User: The target is sulfiredoxin: MSSSHTNNACSSSQSQSIHSASIDEIHNIPMKDINRPLPSVLDENKVQSLIETIQTMESDRIPPIDVLWYEAPNSGNNYFFAMGGCHRWEAHKRLNSDTIRAKLVRTTLNDLKIYFGSSLPNLK

The starting nanobody, numbered sequentially along its chain, is: QLQLVESGGGLVQAGGSMRLSCAASGTIILYEMGWHRQAPGKQRELVAKIFTERTTYDDSVKGRFTISRDNTKNTVYLQMNSLKVEDTAVYYCAAQDLFDPKRTYWGQGTQVTVSS

Co-folded model of the target and the binder:
């Protein structure tokens, strides 16, 4: 019997697993360089509230999203992934923001496979 | 706008050692940091660069120079050992943004003079 166990962005378990390797400083990361392989489940009221906060220049009140940072050992290529922060992401996307406030967490290929499973693209 | 300030240059005897420092005005974690040098009458050339734990060195300095970084202090270092007269140059710190590689920030330079 197949049981579809779909990983969704913004599950509560995703928000709590990344503490020991985080970089404390907030970075403004170009959204085009962040991969989000998991589908999102959105509450429209939350998205609208965040849009209003961003537009009133109160962006400091919006917590940074967690962004996983993987540097491939052979190529030296850098990859950035987000699996949480769906509402903050969607708000910025609708506003055509160039960047999003992020905390970086160093990760490994093995951890990425655990987080994203078959949704993980091939990394070079 | 990332600002870079070099220090630690000066006069040193051949065979000696010297450490250069480059203090950045902000976080350097997402920058490829490097040292370049320009001797009189020559073009500016790469000496060493570092991104994360990955380092690259010019062949003329391999085994003698070591680049390192301290992300908590936003500082990059160049440890120069076994100095030669031909290492005499102005040394410049450089930072290249990972996300905008056309934008490079430069320090003012620090003079290193190696006397025989």
């Amino acid at each position: 019997m197949s049981s579809s166990h779909t990983n969704n962005a913004c599950s509560s378990s995703q928000s709590q697993s990344i503490h020991s390797a985080s970089i404390d400083e907030i970075h403004n990361i170009p959204m085009k360089d962040i991969n989000r392989p998991l589908p999102s489940v959105l509450d429209e009221n939350k998205v609208q509230s965040l849009i209003e906060t961003i537009q009133t220049m109160e962006s400091d009140r919006i917590p940074p999203i967690d962004v996983l940072w993987y540097e491939a050992p052979n190529s030296g290529n850098n990859y950035f992934f987000a699996m949480g922060g769906c509402h903050r992401w969607e708000a910025h996307k609708r506003l055509n923001s160039d960047t999003i406030r992020a905390k970086l967490v160093r990760t490994t290929l093995n951890d990425l496979k655990i987080y994203f499973g078959s949704s993980l693209p091939n990394l070079k | 706008q990332l600002q870079l300030v070099e220090s630690g240059g000066g006069l040193v005897q051949a065979g000696g050692s010297m450490r250069l420092s480059c203090a950045a005005s902000g976080t350097i974690i997402l920058y490829e940091m490097g040292w370049h040098r320009q001797a009189p009458g020559k073009q500016r050339e790469l000496v060493a660069k570092i991104f994360t734990e990955r380092t690259t060195y010019d062949d003329s300095v391999k085994g003698r120079f070591t680049i390192s970084r301290d992300n908590t202090k936003n500082t990059v270092y160049l440890q120069m050992n076994s100095l030669k007269v031909e290492d005499t140059a102005v040394y410049y710190c450089a930072a290249q943004d990972l996300f905008d590689p056309k934008r490079t920030y430069w320090g003012q330079g620090t003079q290193v003079t190696v006397s025989s």

Reply: Every structure and outcome here is a computed prediction, not a laboratory measurement.

User: What do Leu30Phe, Phe51Leu and Thr52Asn do to the binder?

Reply: Together they are predicted to be very harmful. Originally, Leu30 in CDR1 rests against target His27, Trp69, Phe80 and Leu104. In CDR2, Phe51 and Thr52 both meet target Trp69 and Glu71, with Thr52 hydrogen-bonding to the glutamate. The mutant has no reliable placement, and no single replacement can be blamed.

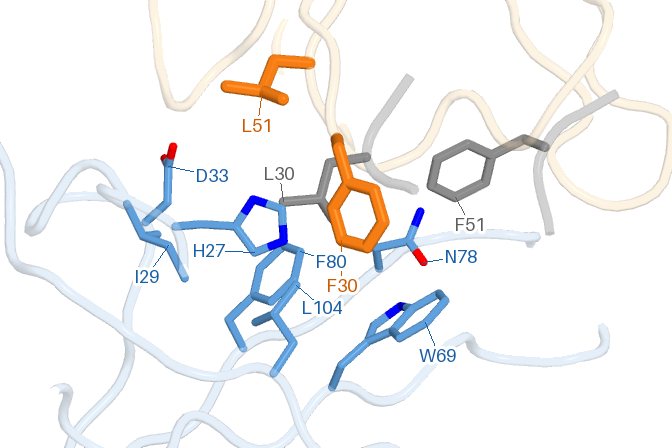
Leu30Phe and Phe51Leu near target Trp69 and Phe80, with old side chains gray, new ones orange and target residues blue. The close-ups each come from a single predicted structure, whose polar contacts are dashed; the text goes by what most predictions agree on, which may be fewer bonds.

User: And Leu30Tyr, Phe51Tyr and Phe99Leu?

Reply: This mutant ranks far lower than the start, with no dependable pose. It adds hydroxyls at two packing positions and removes the CDR3 ring that lies against target Ile29, Pro30, Asp33 and Phe80. Any of these could spoil the fit.

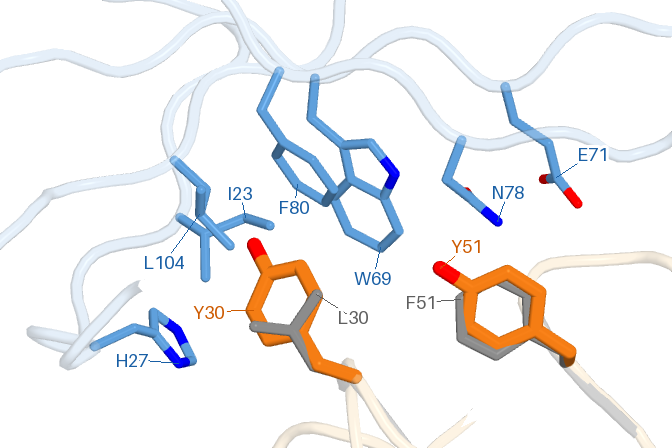
Leu30Tyr and Phe51Tyr overlaid on the earlier pose, near target Trp69, Asn78 and Phe80.

User: What about Leu30Ile alone?

Reply: It ranks far lower, and its position on the target becomes uncertain. Isoleucine is hydrophobic like leucine but branches closer to the backbone, so the patch around target Trp69 and Phe80 seems sensitive to shape.

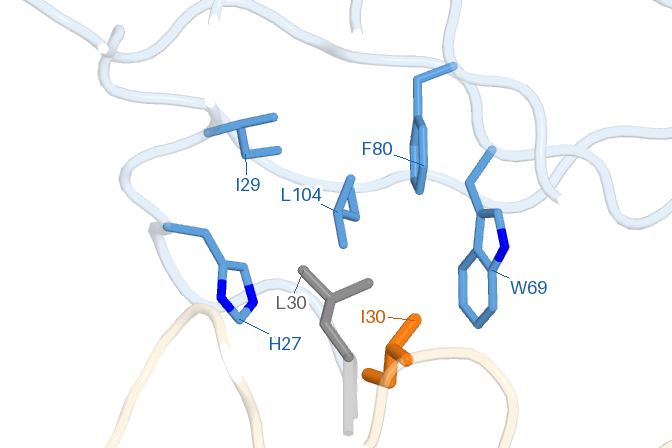
Leu30Ile among target His27, Trp69, Phe80 and Leu104.

User: How does Asp97Trp fare?

Reply: It is predicted to be helpful and becomes the current lead. The CDR3 aspartate has no consistent target contact, and tryptophan only grazes target Asn28. That explains little, though losing a charge or reshaping the loop might contribute.

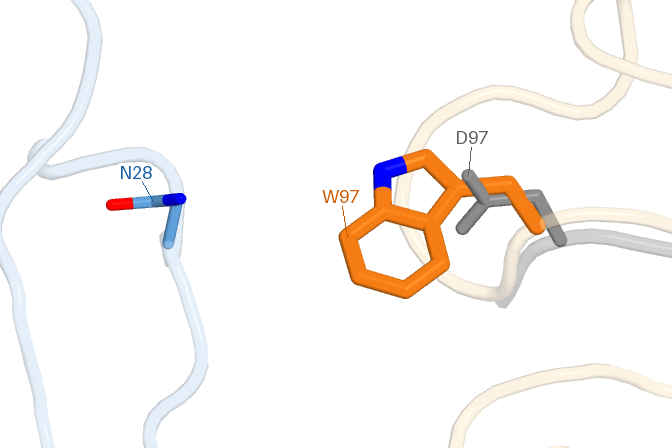
Asp97Trp beside target Asn28.

User: What happens with Trp97Tyr, Leu98Pro and Phe99Leu?

Reply: The mutant ranks far below the current lead and cannot be placed reliably. In the lead, Leu98 sits against target Asn78 and Phe80, and Phe99 shares that phenylalanine. Proline may distort the loop and leucine may cover less surface, but the effects are not separated.

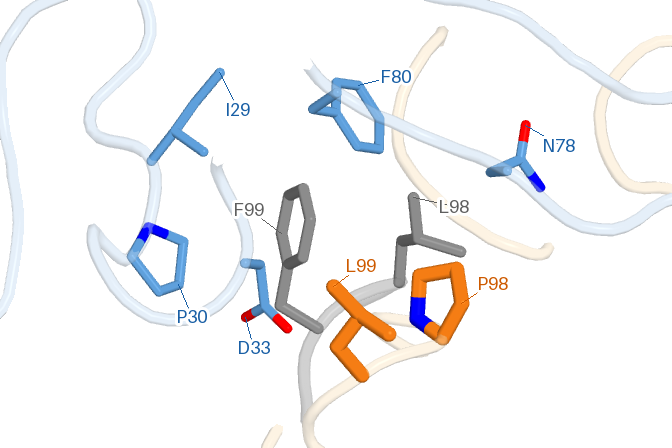
Leu98Pro and Phe99Leu overlaid on the earlier pose, near target Pro30, Asn78 and Phe80.

User: And Leu30Phe by itself?

Reply: It is predicted to be very harmful, leaving no convincing pose. The rigid ring is probably too bulky, or the wrong shape, for the space leucine fills between target His27, Trp69, Phe80 and Leu104.

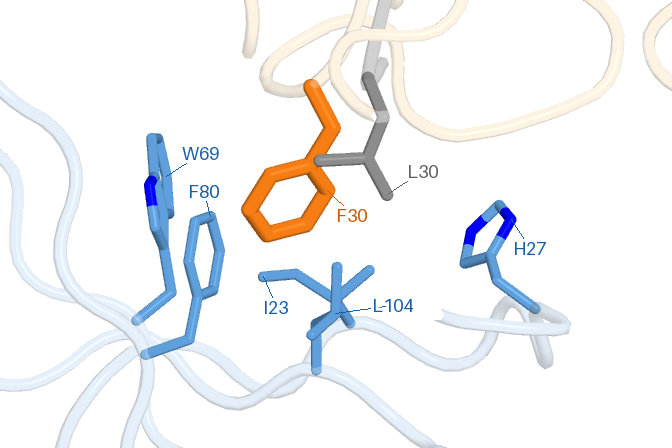
Leu30Phe with target His27, Trp69, Phe80 and Leu104.

User: What about Thr52Asn with Arg103Asp?

Reply: The pair ranks far lower, and its placement is unresolved. Binder Arg103 in CDR3 has no lasting target contact, whereas Thr52 engages target Trp69 and Glu71. Disturbing those contacts or reversing the charge at 103 could be responsible.

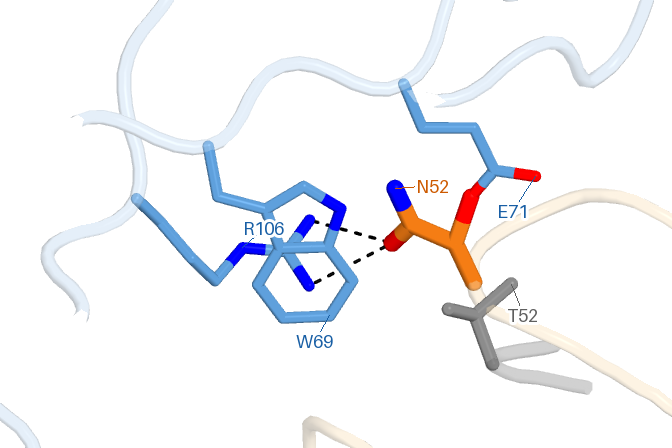
Thr52Asn near target Trp69, Glu71 and Arg106.

User: How do Ile29Leu and Gln96Glu compare?

Reply: This mutant ranks higher, so both replacements join Trp97 in the current lead. Binder Leu29 keeps isoleucine's contacts with target Ile23 and Trp69 and adds His27, while binder Leu30 loses touch with target Phe80. Position 96 in CDR3 makes no regular contact before or after. Leucine's branching may reach the histidine better, though neither replacement is tested alone.

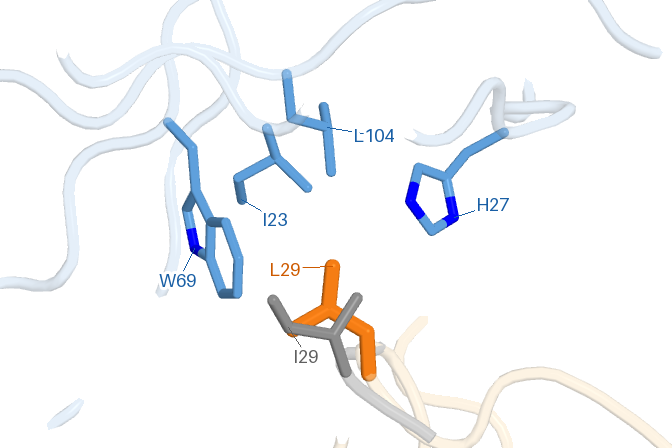
Ile29Leu near target Ile23, His27 and Trp69.

User: What do Leu98Ile and Phe99Tyr do?

Reply: They are predicted to be very harmful, and no trustworthy pose emerges. Both original side chains press against target Phe80, where a shifted branch or an added hydroxyl may not fit.

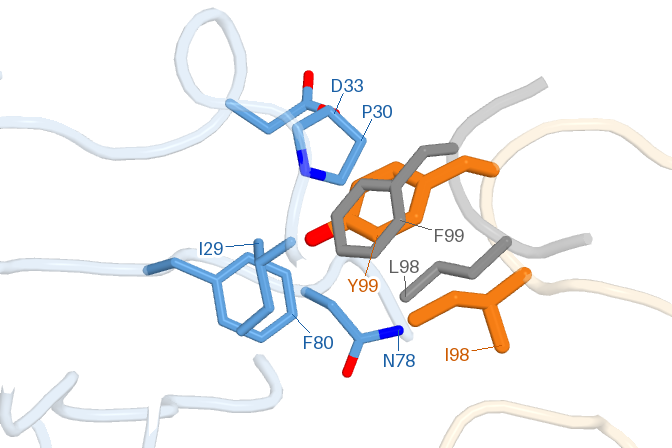
Leu98Ile and Phe99Tyr near target Asp33, Asn78 and Phe80.

User: And Trp97Tyr alone?

Reply: It is predicted to be harmless, ranking about level with the current lead, which keeps Trp97. Either ring merely brushes target Asn28 and Pro30, so little seems to depend on which is there.

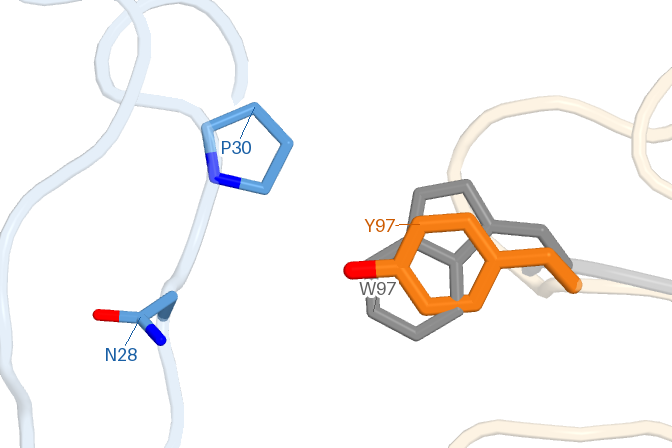
Trp97Tyr beside target Asn28 and Pro30.

User: What does Thr52Asn do on its own?

Reply: It ranks far lower, with no reliable pose. Threonine offers both packing against target Trp69 and a hydrogen bond to Glu71. The longer, more polar asparagine may fail to reproduce that combination in this sequence.

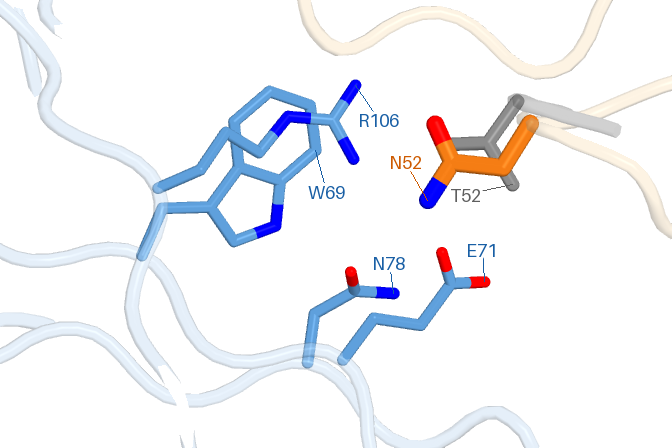
Thr52Asn overlaid on the earlier pose, near target Trp69, Glu71 and Arg106.

User: What about Glu32Lys, Thr52Asn and Arg103Asp together?

Reply: The combination is predicted to be helpful, and all three enter the current lead. Binder Asn52 gives up threonine's contact with target Trp69, still touches and hydrogen-bonds to Glu71, and adds a hydrogen bond to Arg106. An amide can donate to the acid while accepting from the arginine.

Binder positions 32, in CDR1, and 103 have no steady target contact before or after. Glu32Lys is absent from the earlier Asn52 mutants, so it may help through charge or loop arrangement, but it is never isolated. The contacts do not explain the reversal.

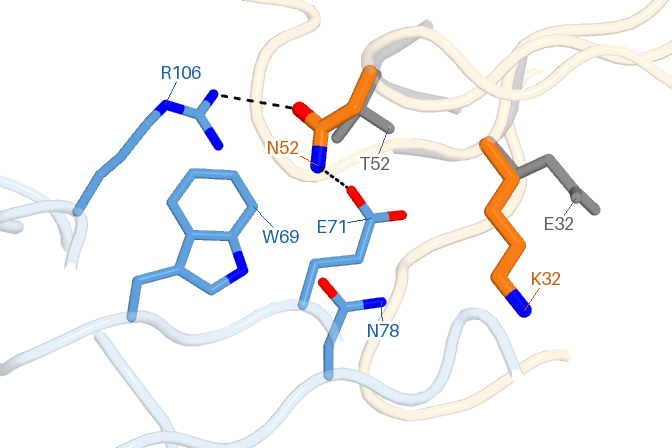
Thr52Asn and Glu32Lys with target Trp69, Glu71, Asn78 and Arg106.

User: How does Phe99Ala fare?

Reply: It ranks far lower. Alanine still touches target Asp33 and Phe80 but loses Ile29 and Pro30, and the binder shifts. Its Leu29 leaves target Trp69, its Asn52 stops packing against Glu71, and its Arg54 loses a hydrogen bond to the Pro73 backbone. New contacts do not compensate: binder Lys32 bonds to the backbone of target Gly76, while binder Phe51 and Arg54 engage target Glu71. The ring appears to anchor the pose.

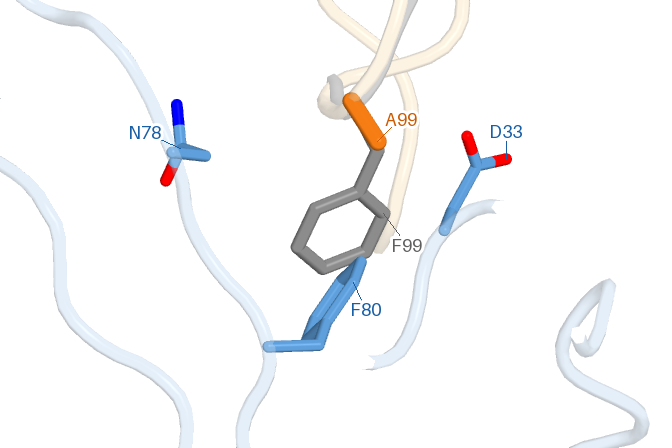
Phe99Ala near target Asp33 and Phe80, with the old binder overlaid on the new pose.

User: And Thr27Ser, Asn52Asp and Phe99Asn?

Reply: This set is predicted to be very harmful, leaving the pose uncertain. Binder Thr27 in CDR1 only skims target His27. Likelier causes are an acid beside target Glu71 and a small polar group replacing the ring against target Ile29 and Phe80.

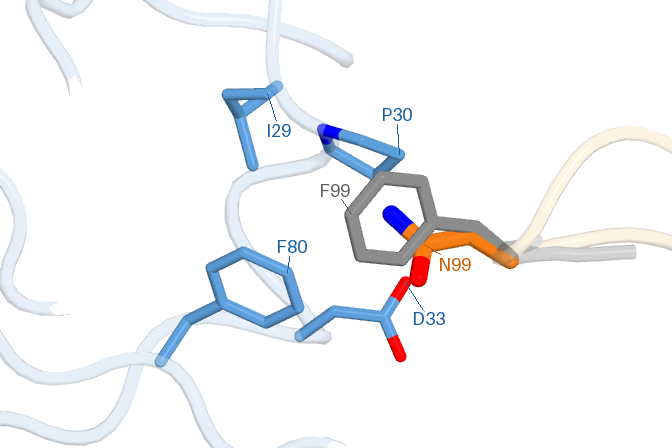
Phe99Asn overlaid on the earlier pose, near target Ile29, Pro30 and Phe80.

User: What does Leu98Asp do?

Reply: The mutant ranks far lower and lacks a dependable placement. Leucine covers target Asn78 and Phe80. Aspartate offers less nonpolar surface, and its charge is probably costly to shield from water there.

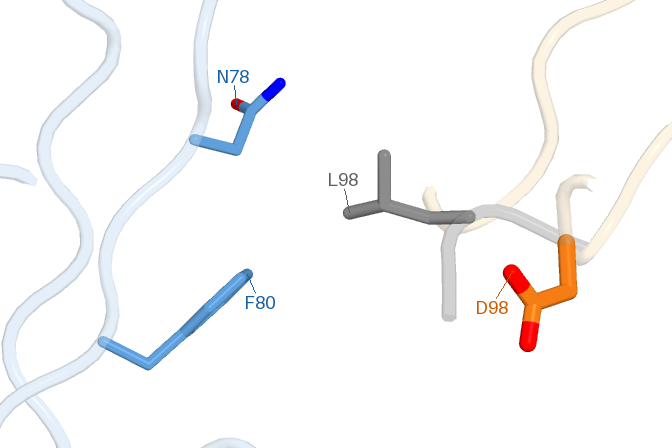
Leu98Asp overlaid on the earlier pose, beside target Asn78 and Phe80.

User: What about Leu29Ile, Leu30His and Arg54His?

Reply: They are predicted to be very harmful, with no clear pose. They alter both leucines lying against target His27 and Trp69, plus the CDR2 arginine that reaches target Pro73 and Gly76. Earlier single replacements make position 30 a suspect, but all three may contribute.

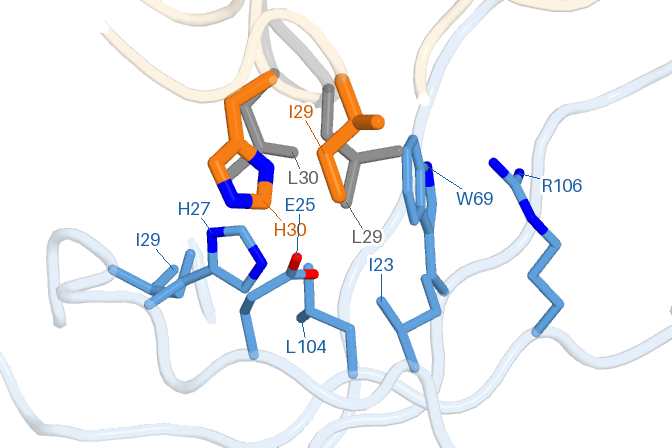
Leu29Ile and Leu30His overlaid on the earlier pose, near target Ile23, His27 and Trp69.

User: How do Arg54Ala and Phe99Leu compare?

Reply: This mutant ranks far below the current lead and cannot be positioned with confidence. Alanine lacks arginine's reach toward the backbone of target Pro73, and leucine lacks the flat ring spanning target Pro30 and Phe80. Either loss could matter.

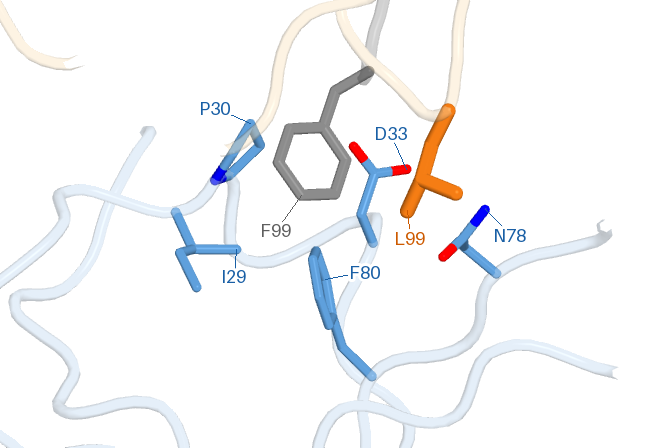
Phe99Leu near target Ile29, Pro30, Asp33 and Phe80.

User: And Asn52Asp alone?

Reply: It ranks lower, so Asn52 stays. Aspartate forms a salt bridge with target Arg106, and binder Arg54 gains one with target Glu71. However, asparagine's hydrogen bond to Glu71 gives way to two negative charges close together, which probably outweighs those gains.

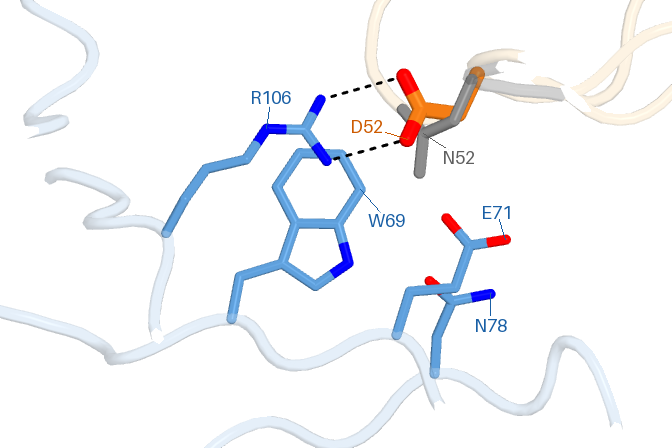
Asn52Asp near target Glu71 and Arg106.

User: Which design ranks highest overall?

Reply: The one carrying Ile29Leu, Glu32Lys, Thr52Asn, Gln96Glu, Asp97Trp and Arg103Asp. It ranks far higher than the start and has a confidently predicted interface.

Its sequence is: QLQLVESGGGLVQAGGSMRLSCAASGTILLYKMGWHRQAPGKQRELVAKIFNERTTYDDSVKGRFTISRDNTKNTVYLQMNSLKVEDTAVYYCAAEWLFDPKDTYWGQGTQVTVSS

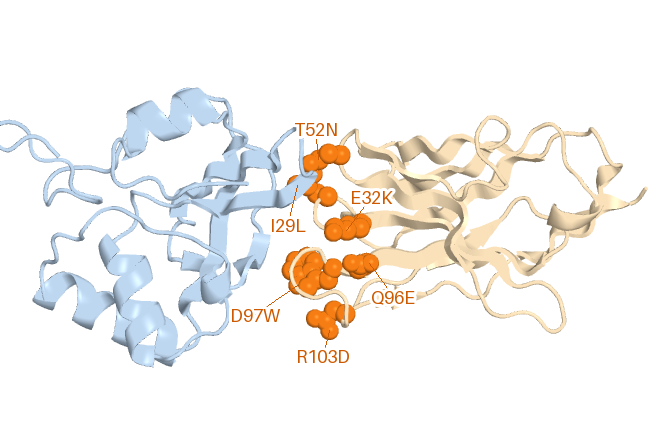
The final complex, with the target pale blue, the binder pale orange and side chains that differ from the start as orange spheres.

User: What does this target want from a binder?

Reply: The predictions favor closely fitted hydrophobic side chains around target Trp69 and Phe80. On the binder, that means leucines at 30 and 98 and phenylalanine at 99, each supported by single replacements. Leu29 and Phe51 extend the packing, though they change only in combinations.

At the polar edge, they favor a neutral hydrogen-bonding residue at binder position 52, facing target Glu71. Asparagine also reaches target Arg106, but comes out ahead of threonine only alongside binder Lys32 and Asp103. Binder Arg54 supplies a hydrogen bond to the target backbone, and position 97 accepts tryptophan or tyrosine.

They disfavor isoleucine or a ring at binder position 30, an acid at 52 or 98, and a small side chain at 99. On this hydrophobic patch, similar chemistry appears insufficient without a matching shape.